Biochemist: The target is an ArsR family DNA-binding transcriptional regulator from Bradyrhizobium. Its site sets small nonpolar side chains on helices among acidic and basic ones, so a binder has to cover a greasy surface while accommodating both charges. Our binder is a nanobody, numbered sequentially along its chain.

The target sequence is: MVDTDIFKALADPTRRKVFEKLAGGSLNASALRDGLEISQPAMSQHLAVLRAAGLVREQRQGRFVNYEVDPDGIASIGTWLARYRAYWPKRIEALSDLLKDMDQ

The starting nanobody is: QVQLQESGGGLVQAGGSLRLSCTTSGFISEIYFSSWFRQAPGEEREFVGRIRTDDDNTRYADSVKGRFTISRDNAKNTFYLQMNSLKTEDTAVYYCAALNDRTIVFYWGQGTQVTVSS

Here is the predicted structure of the unmutated complex.
């Protein structure tokens, strides 16, 4: 069952952008702010919500703290979407098939 | 308007227990989940745990799992953090936070100091 915390947390557009940046790789809070034009306190707020919702976790590198996508949070979204693949548009199915071929 | 006020912090010996309270100015039904964070000097705020208000589902950080418990009392519009088997590493300012159900805005309390002495 998908945890509704995830959808509630991602309803905010800025939190979606933060999450999307982390999908590209682990980043510290300063690097996350690059290109988002938000204050350090605002970034800390967004990260706190994403952590509380189980979408983001800390990755400790010695004394430094990086953030990364929590695989458990993403797995639950993926499972939820997969239940509804019968509703996917043909174009999405074609792209999905193409990506499977490329992954090999 | 949601305001959060923590109370119950103080000095406690290692191995001891302490219960923190977080009283809301609004109804708990307006809150989607409440969470506790803590911050030691010179460090970033650390997630401690959260309780979802519709089913009381809880999630905790590994560092406190088994020792800390979050609960609530709707009649008092209050969330609690029960801290047992306290360690000196638990010394921090503890913050209550809440995600508003409708607006998805995250609110913070002002924090309460917990000091665990050896």

Structural biologist: All the structures and binding effects here are computed predictions, not measurements. Each step edits the template, meaning the best nanobody so far.

Biochemist: What does I104->M in CDR3 do?

Structural biologist: The modelled interface deteriorates. I104 rests against target A11 and D12 and makes a backbone hydrogen bond to target R15. The methionine variant has no reliable placement, so contacts cannot explain the loss.

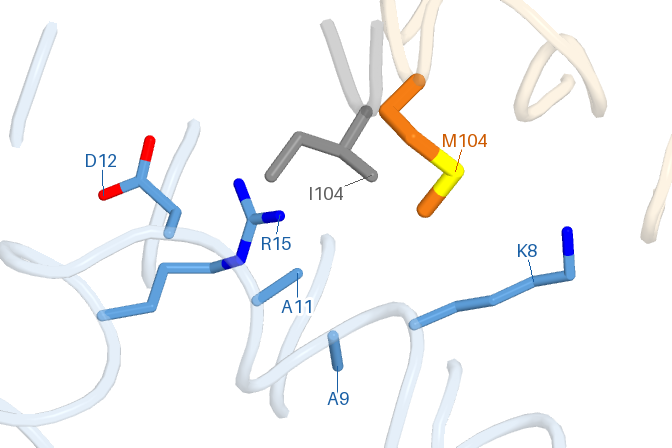
I104->M is shown with the old side chain gray, the new one orange, and target K8, A9, A11, D12 and R15 blue. In every panel, a dashed line is a polar contact in that particular model; only those that persist from model to model count as bonds in the text.

Biochemist: And D54->S in CDR2?

Structural biologist: That is a predicted gain, and S54 enters the template. Neither residue keeps a steady contact with the target. Removing a negative charge from a loop that faces target D3 and D5 might help, but that is inference.

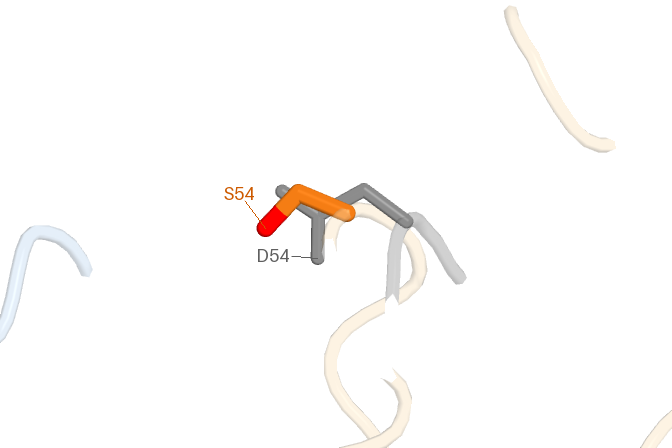
D54->S is shown with no target residue near enough to draw.

Biochemist: What about D101->V in CDR3?

Structural biologist: A large predicted loss. D101 holds target K8 through a salt bridge and a backbone hydrogen bond. Valine cannot pair with that charge, which may be why the variant finds no convincing pose.

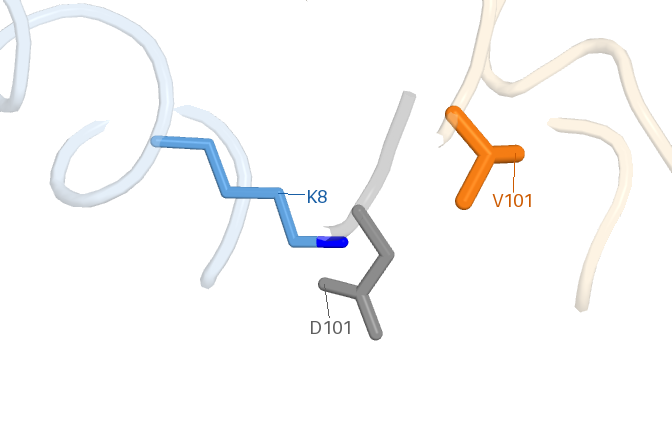
D101->V appears beside target K8.

Biochemist: How does F33->L/N57->Y, across CDR1 and CDR2, fare?

Structural biologist: The modelled interface deteriorates sharply, and the pose becomes uncertain. F33 lies against target D5, A52 and A53, whereas N57 has no stable partner. Losing the ring is the likelier cause, though the edits are not separated.

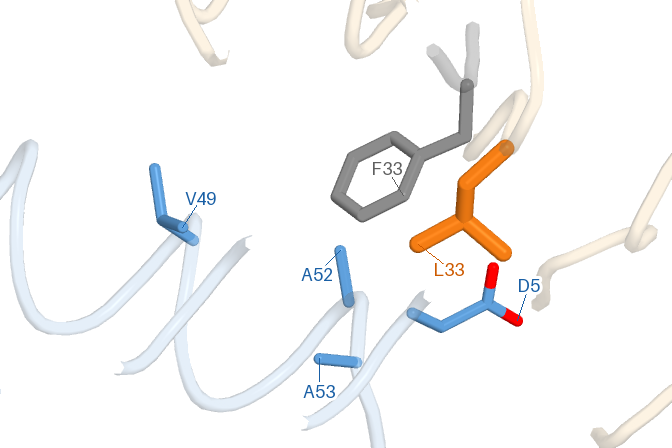
F33->L is drawn with target D5, V49, A52 and A53.

Biochemist: And R52->N in CDR2?

Structural biologist: The predicted loss is large. R52 forms salt bridges with target D3 and D5. Short, neutral asparagine presumably cannot replace them, and no dependable complex emerges.

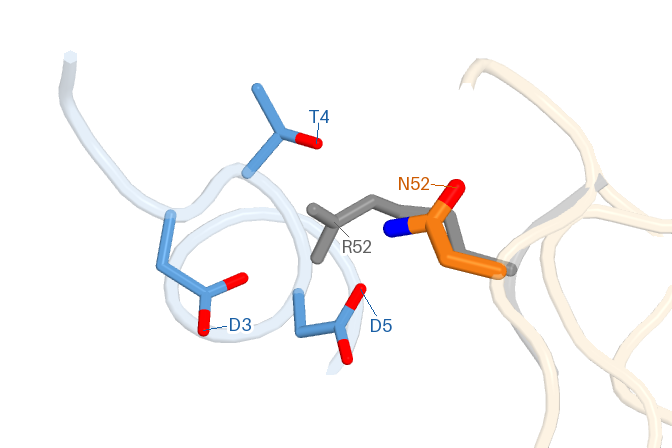
R52->N is laid onto the template's pose near target D3, T4 and D5.

Biochemist: What happens with R50->S/I104->F?

Structural biologist: The modelled interface deteriorates badly, leaving no trustworthy pose. R50 in CDR2 pairs with target D5, while I104 touches target K8, A11 and D12. Serine removes a charge and phenylalanine adds bulk, so either could be responsible.

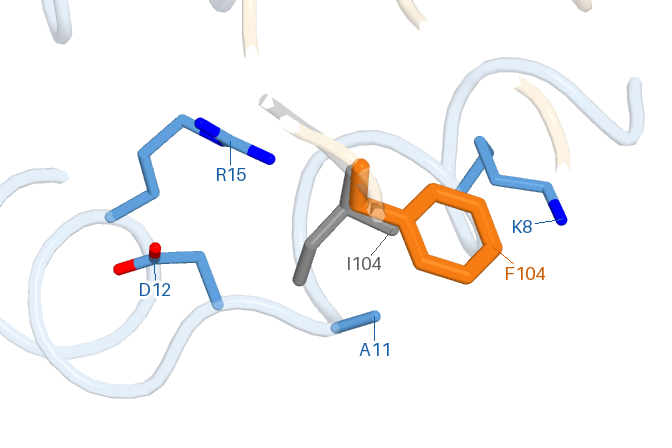
I104->F is overlaid on the template's pose with target K8, A11, D12 and R15.

Biochemist: What does I104->M do with S54 present?

Structural biologist: The modelled interface improves greatly, and M104 is carried forward. Methionine keeps only the contact with target K8, but the framework gains partners: binder E46 forms a salt bridge with target R60, and binder F47 meets target R51 and makes a backbone hydrogen bond to target E58. Binder Y32 loses its hydrogen bonds to target T4, and binder R52 its bridge to target D3. The nanobody seems to settle differently. The same edit was unfavorable at the start, so its effect depends on the background.

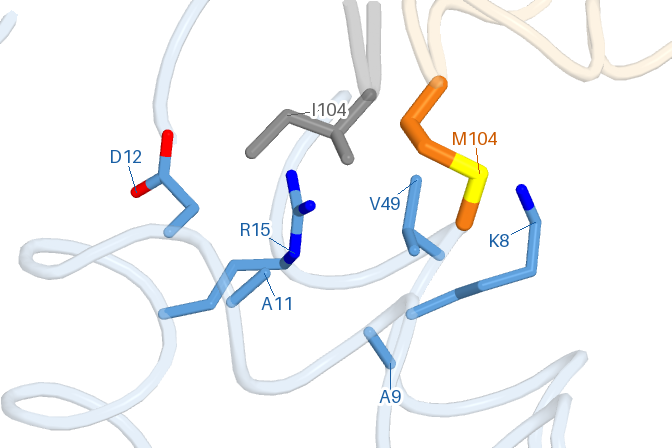
I104->M is shown among target K8, A9, A11, D12, R15 and V49.

Biochemist: And D101->N/F106->L, both in CDR3?

Structural biologist: Together they give a large predicted loss. N101 only grazes target K8, without the salt bridge or backbone hydrogen bond. F106 covers target A48, V49 and A52, while leucine reaches just V49, though the backbone hydrogen bond to target Q45 survives. Both edits plausibly cost something, and new hydrogen bonds to target T4 and R60 do not compensate.

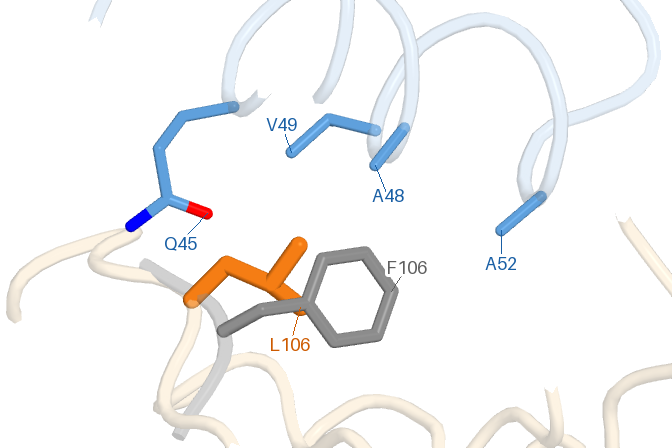
F106->L appears with target Q45, A48, V49 and A52.

Biochemist: What comes of R52->S?

Structural biologist: The modelled interface deteriorates steeply. Arginine lies against target D5 and pairs with its charge, while serine makes no lasting contact. Taken with the asparagine result, this suggests a need for reach and positive charge.

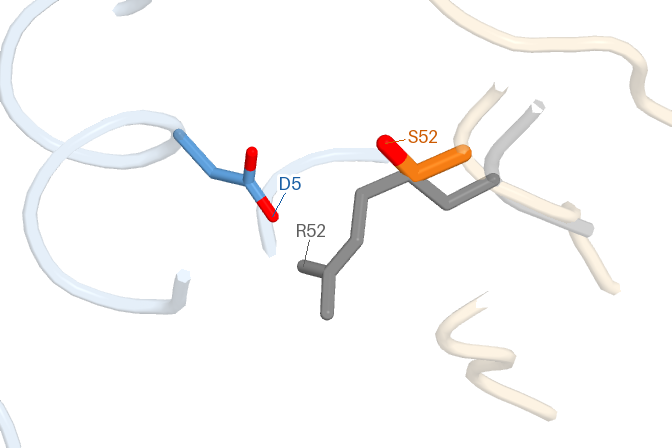
R52->S is drawn beside target D5.

Biochemist: How about D101->E/F106->Y?

Structural biologist: A predicted gain, so both join the template. E101 keeps the backbone hydrogen bond to target K8 but not the salt bridge. Y106 preserves the contacts of phenylalanine with target Q45, A48, V49 and A52. Elsewhere, target R60 gains a backbone hydrogen bond from binder E44 and packing from binder E46. Those additions may explain the gain, but neither edit can be credited alone.

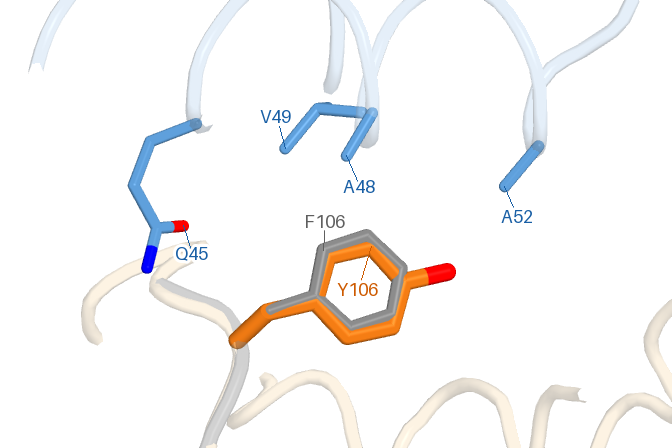
F106->Y is shown with target Q45, A48, V49 and A52.

Biochemist: And R50->L?

Structural biologist: The modelled interface deteriorates severely, with no settled pose. R50 bridges to target D5, leans on target A52 and hydrogen bonds to that alanine's backbone. Leucine could offer only packing, so the polar interactions probably matter.

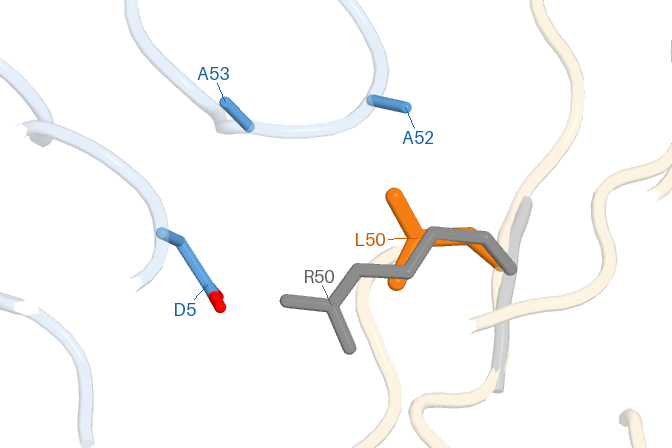
R50->L is placed on the template's pose beside target D5, A52 and A53.

Biochemist: What does Y106->H do?

Structural biologist: It brings a large predicted loss, and the variant cannot be placed reliably. Tyrosine spans target A48, V49 and A52. Histidine is also aromatic, but perhaps too small and polar for that patch.

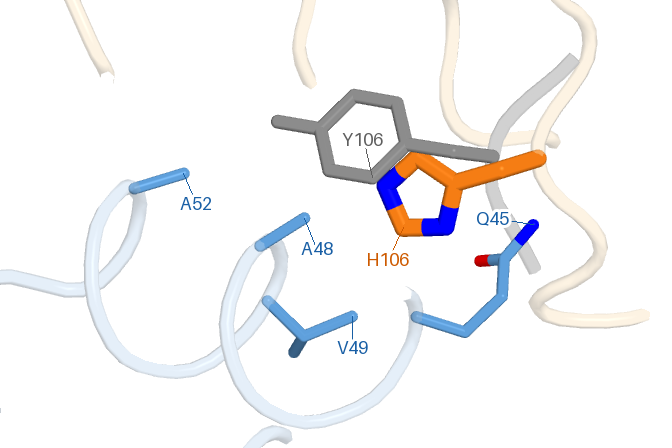
Y106->H is laid onto the template's pose with target Q45, A48, V49 and A52.

Biochemist: And Y32->H/Y106->R?

Structural biologist: The modelled interface deteriorates heavily, and its geometry is unclear. Y32 in CDR1 hydrogen bonds to target D5 and sits against target D5 and K8. Histidine may not reach as far, while R106 would bring charge to a nonpolar patch. Their shares are unresolved.

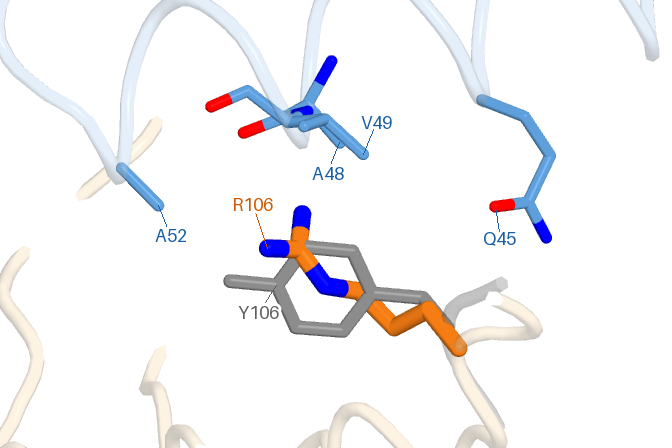
Y106->R is overlaid on the template's pose near target Q45, A48, V49 and A52.

Biochemist: What about R59->F in CDR2?

Structural biologist: The modelled interface holds about level, and the template keeps R59. Either side chain touches target G54, although binder R45 loses its backbone hydrogen bond to target R51. The charge at binder position 59 appears dispensable here.

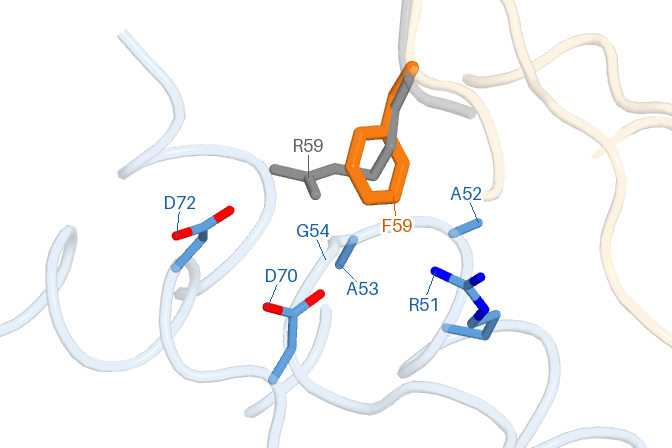
R59->F appears with target R51, A52, A53, G54, D70 and D72.

Biochemist: How does V105->S/Y106->N fare?

Structural biologist: The predicted loss is large, with no credible pose. V105 merely brushes target Q45, so removing the ring that covers target A48, V49 and A52 is the stronger suspect. Serine could also alter the loop's shape.

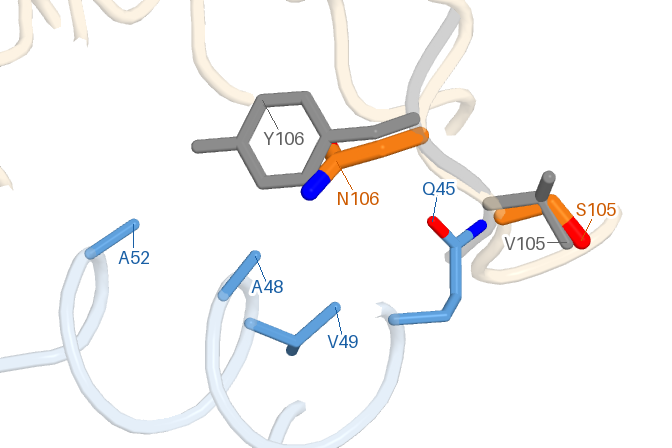
V105->S/Y106->N is drawn with target Q45, A48, V49 and A52.

Biochemist: And F33->I/V105->T?

Structural biologist: The modelled interface deteriorates markedly. Isoleucine retains target A52 but loses target D5 and A53, while T105, like valine, hardly reaches target Q45. Binder E101 trades its backbone hydrogen bond to target K8 for a salt bridge, and framework hydrogen bonds to target Y67 and R51 disappear. Reduced coverage by I33 is a plausible cause, though not an isolated one.

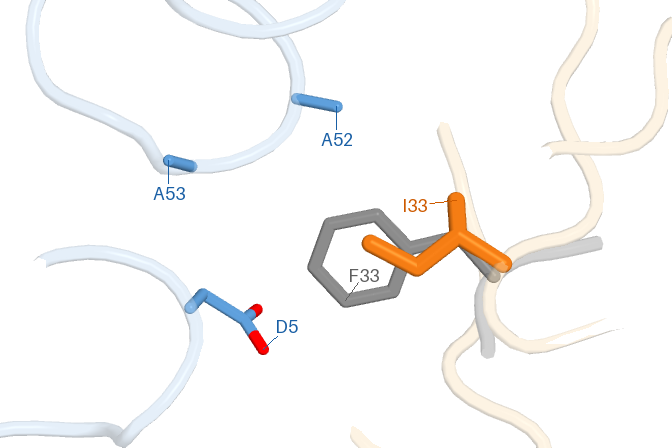
F33->I is shown beside target D5, A52 and A53.

Biochemist: What happens with Y32->N/F33->I?

Structural biologist: A large predicted loss follows, and the placement is unreliable. These neighboring CDR1 rings together cover target D5, K8, A52 and A53, a surface the smaller replacements probably cannot span.

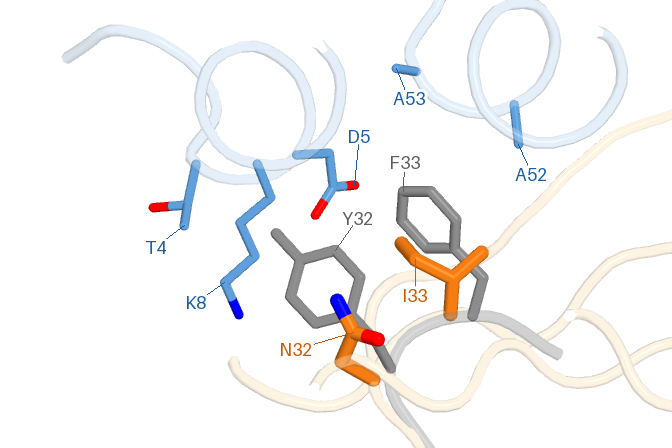
Y32->N/F33->I appears with target T4, D5, K8, A52 and A53.

Biochemist: Which design comes out best?

Structural biologist: The one carrying D54->S/D101->E/I104->M/F106->Y. It shows a large predicted gain over the start, and its interface is modelled with confidence.

Its sequence is: QVQLQESGGGLVQAGGSLRLSCTTSGFISEIYFSSWFRQAPGEEREFVGRIRTSDDNTRYADSVKGRFTISRDNAKNTFYLQMNSLKTEDTAVYYCAALNERTMVYYWGQGTQVTVSS

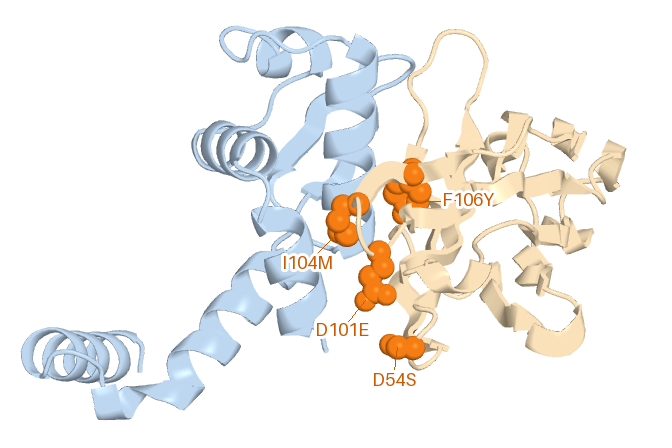
The whole final complex shows the target pale blue, the binder pale orange, and side chains that differ from the start as orange spheres.

Biochemist: So what does this target want from a binder?

Structural biologist: The predictions favor long, positive side chains at binder R50 and R52, facing target D5, and broad aromatic rings nearby: Y32 against target D5 and K8, F33 over target A52 and A53, and tyrosine or phenylalanine at 106 over target A48, V49 and A52. Beside target K8, they favor an acidic residue at 101, with its backbone hydrogen bond, and methionine at 104 when S54 is present. The framework also contributes in the model, though no step edits it: binder E43 and E46 pair with target R60, binder D62 pairs with target R57, and binder F37, F47 and W108 lie along the helix bearing target A48 and A52.

Binder position 59 tolerates phenylalanine. The predictions argue against removing either arginine that faces target D5, neutralizing position 101, or exchanging the rings at 32, 33 and 106 for smaller or charged side chains.